# Mutating a minibinder against a Roadblock/LAMTOR2 domain protein

The binder covered a helical face and a neighbouring loop of a Roadblock/LAMTOR2 domain-containing protein from Nitrososphaerota. This surface combined methionine and leucine side chains with charged and polar ones. All structures and binding effects described here were predicted by computation, and none was measured in a laboratory.

Target sequence: MLKQLTFKGGIKQLTCRRDLKSTLDINENIQLENKCRKLLKNDEIRFVGMINPMGNLIFGGFNKYVDLFKNNEKRRQFYMQMALEISMRKDFDDVLGKINHITTNRDNILMIAMPINNHVLLIYAKPTATAEHLIAQVNVLGFSNLRLE

Starting binder, 73 residues: MSILEALQDPNISKEDLAEALRRLDARSGSYAARLLLEMAEQADPDDREYIGLARILAVQYAKMVEALERAQQ

The target's helical face ran from Asn72 to Asp91, and its loop from Pro53 to Asn56. The binder met them mainly with its third and fourth helices. Each variant was made from, and compared with, the best design so far, called the working design. All mutations were in the binder.

## 1. Tyr31His

Tyr31, in helix 3, lay against target Ser87, Lys90 and Asp91, with a backbone hydrogen bond to Asp91. Histidine was predicted to be advantageous and was carried forward. It kept these contacts and added a backbone hydrogen bond to Ser87, suggesting that a smaller polar ring suited this polar edge.

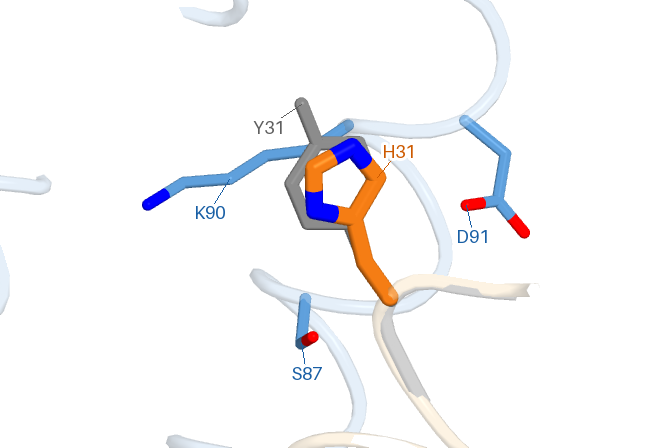
Tyr31His beside target Ser87, Lys90 and Asp91, with the old side chain gray, the new one orange and target residues blue. The close-ups each come from a single predicted structure, whose polar contacts are dashed; the text counts only contacts that most of the models share.

## 2. Glu38Gln and Leu53Ile

Glu38, in helix 3, grazed target Met54, while Leu53, in helix 4, packed against target Glu73, Arg76, Gln77 and Met80. The pair came out ahead in the prediction, and both were kept. Gln38 brushed Pro53 as well as Met54, and Ile53 retained leucine's partners. These small differences did not explain the gain, and neither mutation could be credited alone.

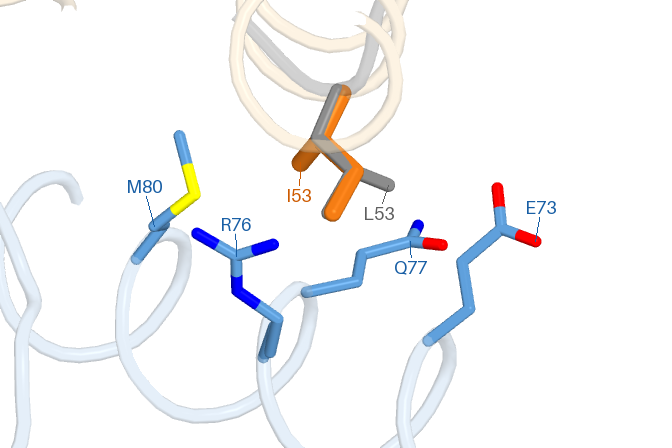
Leu53Ile with target Glu73, Arg76, Gln77 and Met80.

## 3. Leu36Val

Leu36, in helix 3, rested on target Leu84. With valine there, the design was far less likely to bind, by the model. Val36 still reached Leu84, but binder Leu35 lost target Ser87 and binder Met64 lost target Met88. The shorter, branched side chain may have altered how both helices sat.

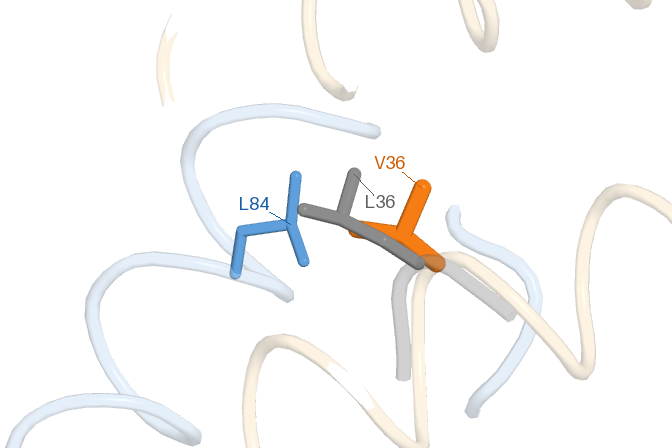
Leu36Val next to target Leu84.

## 4. Tyr50Val

Tyr50, in helix 4, packed against target Met54, Arg76 and Met80 and hydrogen-bonded to the Met54 backbone. Valine was predicted to be severely damaging. It touched only Arg76, and binder His31, Leu35 and Ile53 also lost contacts, although binder Glu49 gained a hydrogen bond to the target's Glu73 backbone. Valine was probably too short to bridge the target's loop and helix.

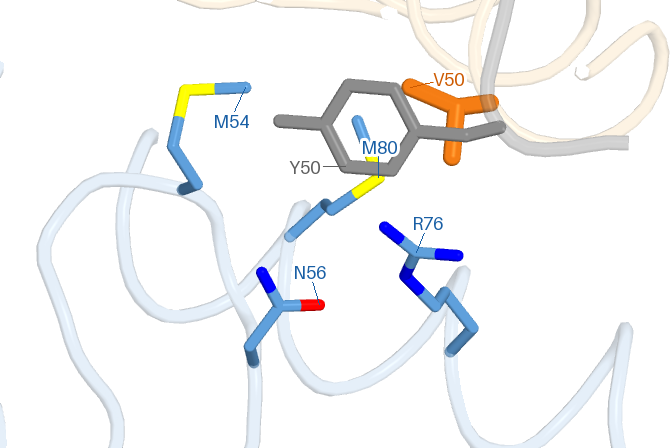
Tyr50Val with target Met54, Asn56, Arg76 and Met80.

## 5. Gln42Glu, Ile53Leu and Met64Lys

Gln42, in helix 3, contacted target Met54. In helix 4, Ile53 met target Glu73, Arg76, Gln77 and Met80, and Met64 met target Met88. The combination was predicted to be tolerated, without a clear gain, so the working design stood. Glu42 and Leu53 kept the same partners, while Lys64 only skimmed Met88. Close packing by residue 64 may have been dispensable, though the mutations could have offset one another.

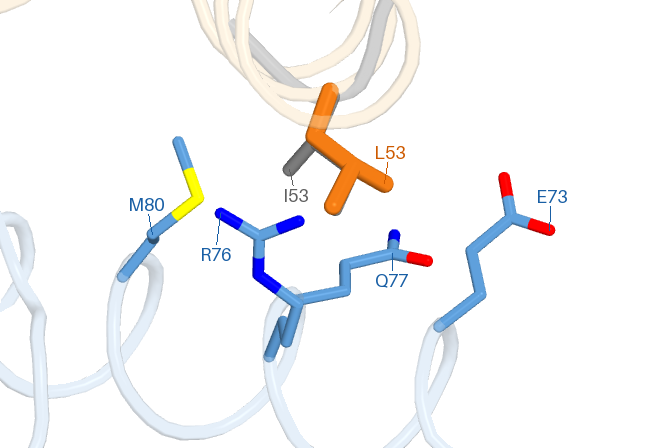
Ile53Leu among target Glu73, Arg76, Gln77 and Met80.

## 6. His31Ser, Gln42Tyr and Asp47Trp

His31 lay against target Ser87, Lys90 and Asp91, and in the working design its side chain also hydrogen-bonded to Asp91. Gln42 touched target Met54, and Asp47, in the loop before helix 4, formed a salt bridge with target Arg76. This variant fell far behind in the prediction and could not be placed reliably on the target. Removing the histidine ring or the acidic charge, or adding aromatic bulk, could each have contributed.

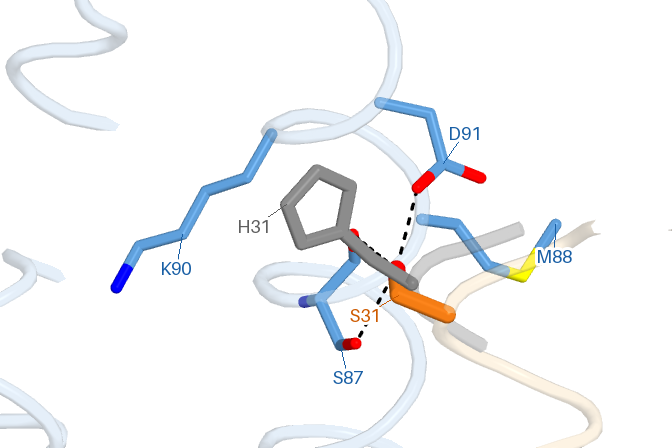
His31Ser with target Ser87, Met88, Lys90 and Asp91.

## 7. Ala32Val, Met39Phe and Asp47Leu

In helix 3, Ala32 touched target Met88 and Met39 touched target Met80, while Asp47 paired with target Arg76. The model rated the variant much less likely to bind and gave no dependable binding position. Crowding by the larger side chains and loss of the salt bridge were plausible but inseparable causes.

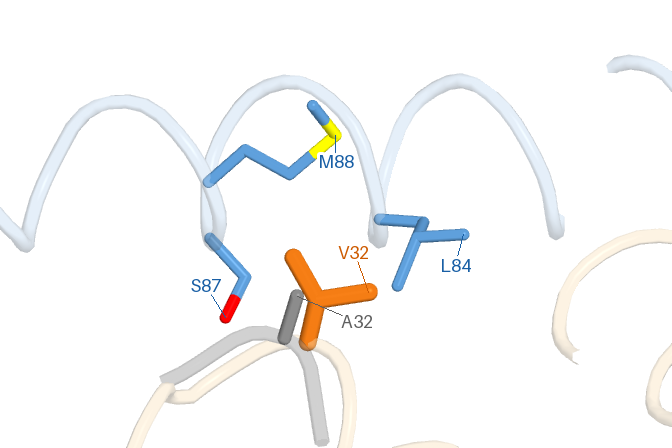
Ala32Val near target Leu84, Ser87 and Met88, with the variant superimposed on the earlier design's pose.

## 8. Met39Leu

Met39 packed against target Met80. Although conservative, the change to leucine was predicted to be highly damaging. Leu39 contacted target Met54 instead, suggesting that reaching Met80 depended on methionine's long, flexible, unbranched chain.

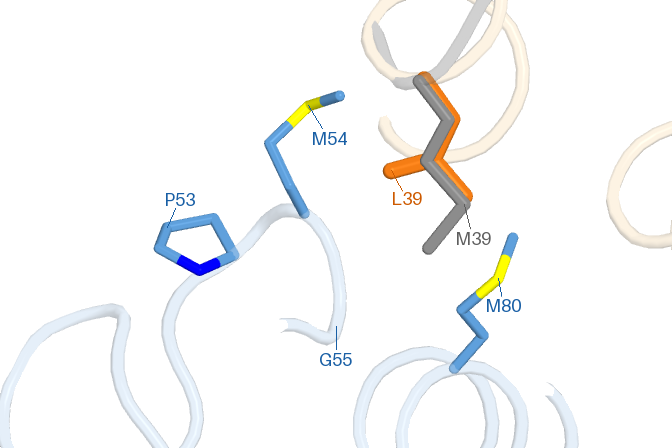
Met39Leu with target Pro53, Met54, Gly55 and Met80.

## 9. His31Met and Leu35Ile

His31 engaged target Ser87, Lys90 and Asp91, and Leu35, one turn along helix 3, covered target Ala83, Leu84 and Ser87. The pair came out far behind in the prediction. Met31 kept only its packing on Ser87 and backbone bond to Asp91, and Ile35 touched only Ser87. Either the lost polar contacts or the reduced hydrophobic packing could have been responsible.

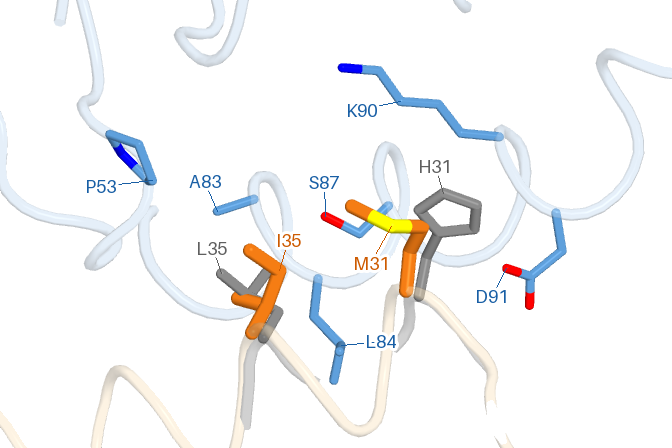
His31Met and Leu35Ile with target Pro53, Ala83, Leu84, Ser87, Lys90 and Asp91.

## 10. Leu36Glu, Tyr50Phe and Leu57Gly

Leu36 contacted target Leu84, Tyr50 spanned target Met54, Arg76 and Met80, and Leu57, in helix 4, lay on target Met80 and Gln81. Together the mutations were predicted to be very damaging. Glu36 placed a charge against Leu84, Phe50 kept the packing but lacked the hydrogen bond, and Gly57 made no lasting contact. Binder His31, Leu35 and Ile53 also lost contacts, while Leu35 gained target Pro53. Several defects probably added up.

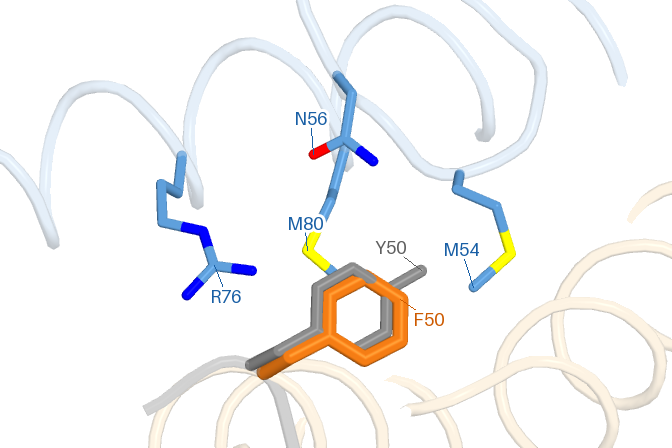
Tyr50Phe with target Met54, Asn56, Arg76 and Met80.

## 11. Ala26Glu, Ala32Gly and Leu68Gln

Ala32 touched target Met88, whereas Ala26 in helix 2 and Leu68 in helix 4 had no consistent target contact. This variant was more likely to bind, by the model, and became the working design. Gly32 lightly touched target Leu84, Ser87 and Met88, Glu26 and Gln68 stayed off the interface, and binder His31 stopped packing against Ser87. The contacts offered no clear explanation, and the gain belonged to the set as a whole.

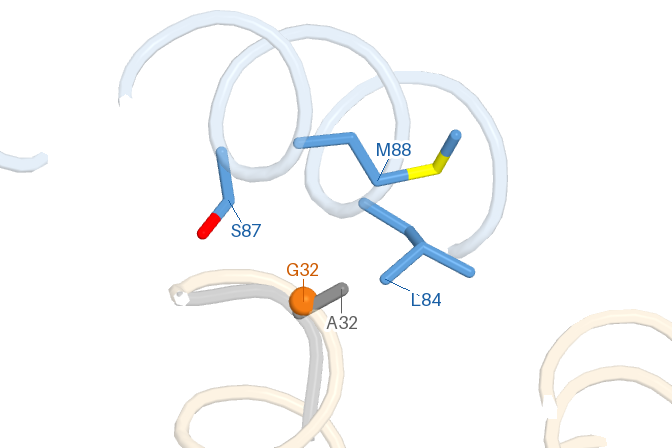
Ala32Gly facing target Leu84, Ser87 and Met88.

## 12. Tyr50Glu

Tyr50 still bonded to the target's Met54 backbone and packed against Met54, Arg76 and Met80. Glutamate came out behind in the prediction. It formed a salt bridge with Arg76 but gave up tyrosine's packing and hydrogen bond, and binder Ile53 lost target Glu73. A charge pair apparently could not replace the ring and its hydroxyl.

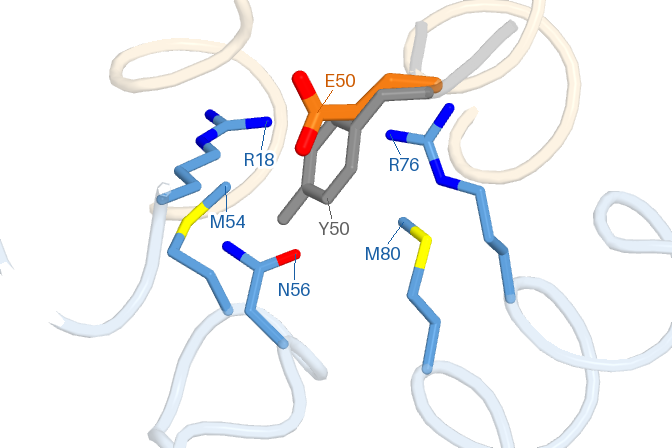
Tyr50Glu with target Arg18, Met54, Asn56, Arg76 and Met80.

## 13. Ile56Val

Ile56, in helix 4, made only glancing contact with target Gln77. Valine left the prediction essentially unchanged and was not adopted. It grazed Gln77 in the same way, consistent with a peripheral position where one carbon mattered little.

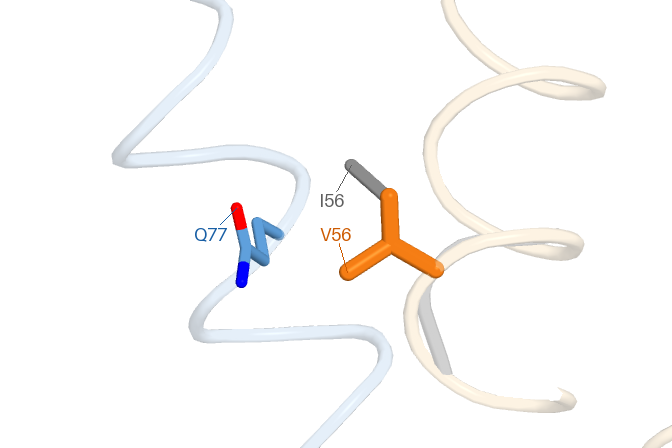
Ile56Val beside target Gln77.

## 14. Leu57Gln

Leu57 packed against target Met80 and Gln81. The model judged the glutamine variant less likely to bind. Gln57 and binder Met39 both shifted to target Leu84 and lost Met80, and binder Met64 lost target Met88. A polar amide probably fitted poorly in this hydrophobic centre.

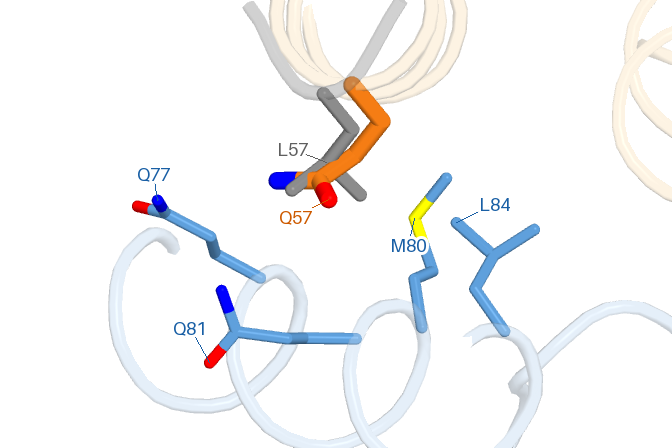
Leu57Gln with target Gln77, Met80, Gln81 and Leu84.

## 15. Asp47Leu and Leu57Ser

Asp47 supplied a salt bridge to target Arg76, and Leu57 covered target Met80 and Gln81. The two mutations were predicted to be severely damaging, with no reliable arrangement of the complex. Losing a charge pair and central packing together was a likely cause, though their shares were unknown.

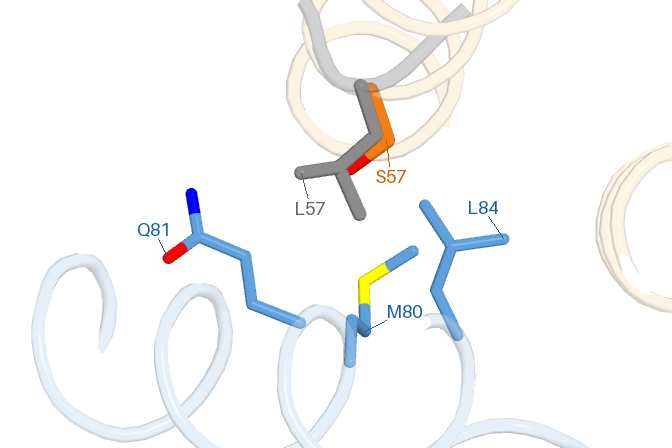
Leu57Ser near target Met80, Gln81 and Leu84.

## 16. Leu36Tyr and Tyr50Glu

Leu36 sat on target Leu84, and Tyr50 linked target Met54 with Arg76 and Met80. The variant came out far behind in the prediction, and its placement was uncertain. Tyr50Glu alone had been less harmful in the same background, so tyrosine at position 36 probably added to the damage, perhaps through crowding.

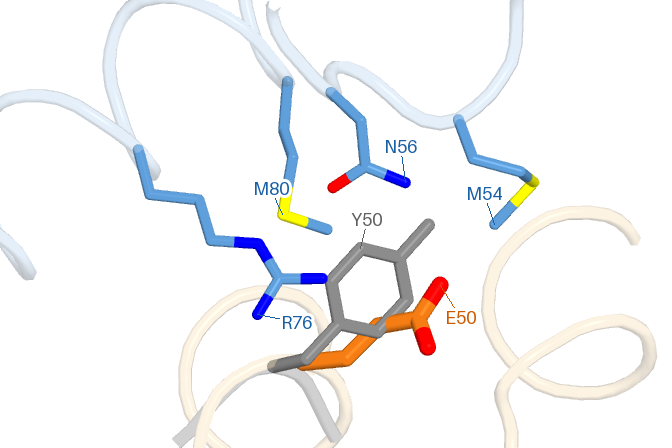
Tyr50Glu, from the double mutant, with target Met54, Asn56, Arg76 and Met80.

## The final design and the target's preferences

The best design was variant 11, which carried Ala26Glu, Tyr31His, Ala32Gly, Glu38Gln, Leu53Ile and Leu68Gln. It came out far ahead of the starting design in the prediction, with a confidently modelled interface.

Final sequence: MSILEALQDPNISKEDLAEALRRLDERSGSHGARLLLQMAEQADPDDREYIGIARILAVQYAKMVEAQERAQQ

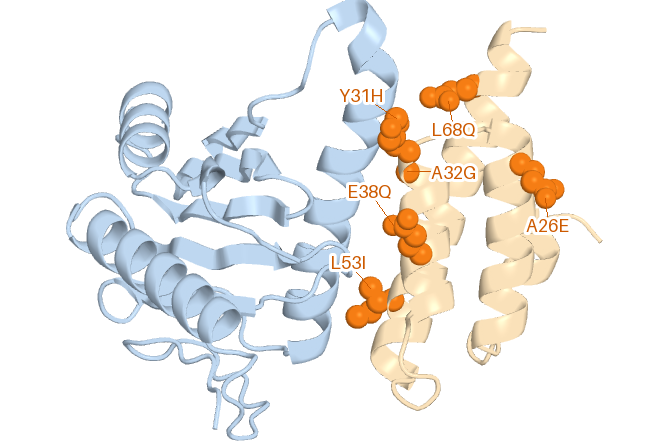
The final complex, with the target pale blue, the binder pale orange and side chains differing from the start shown as orange spheres.

The predictions favored closely fitted hydrophobic side chains over target Met54, Met80 and Leu84. Single mutations supported binder Leu36, Met39 and Leu57, along with Tyr50, whose ring packed while its hydroxyl could bond to the target's loop. Binder Leu35, Ile53, Tyr61 and Met64 completed this surface, although none was varied alone.

At the edges, the predictions favored histidine over tyrosine at binder position 31, beside target Asp91. Acidic binder residues Asp47 and Glu49 paired with target Arg76. Every variant lacking Asp47 fared very poorly, but each carried other mutations. The better designs kept a small residue at binder position 32, and position 56 accepted isoleucine or valine.

The changes to avoid, by the model, were shortening the central side chains, replacing the central leucines with polar residues, and trading Tyr50 for a salt bridge. Hydrophobicity alone was not enough, since even Leu36Val and Met39Leu were predicted to be highly damaging.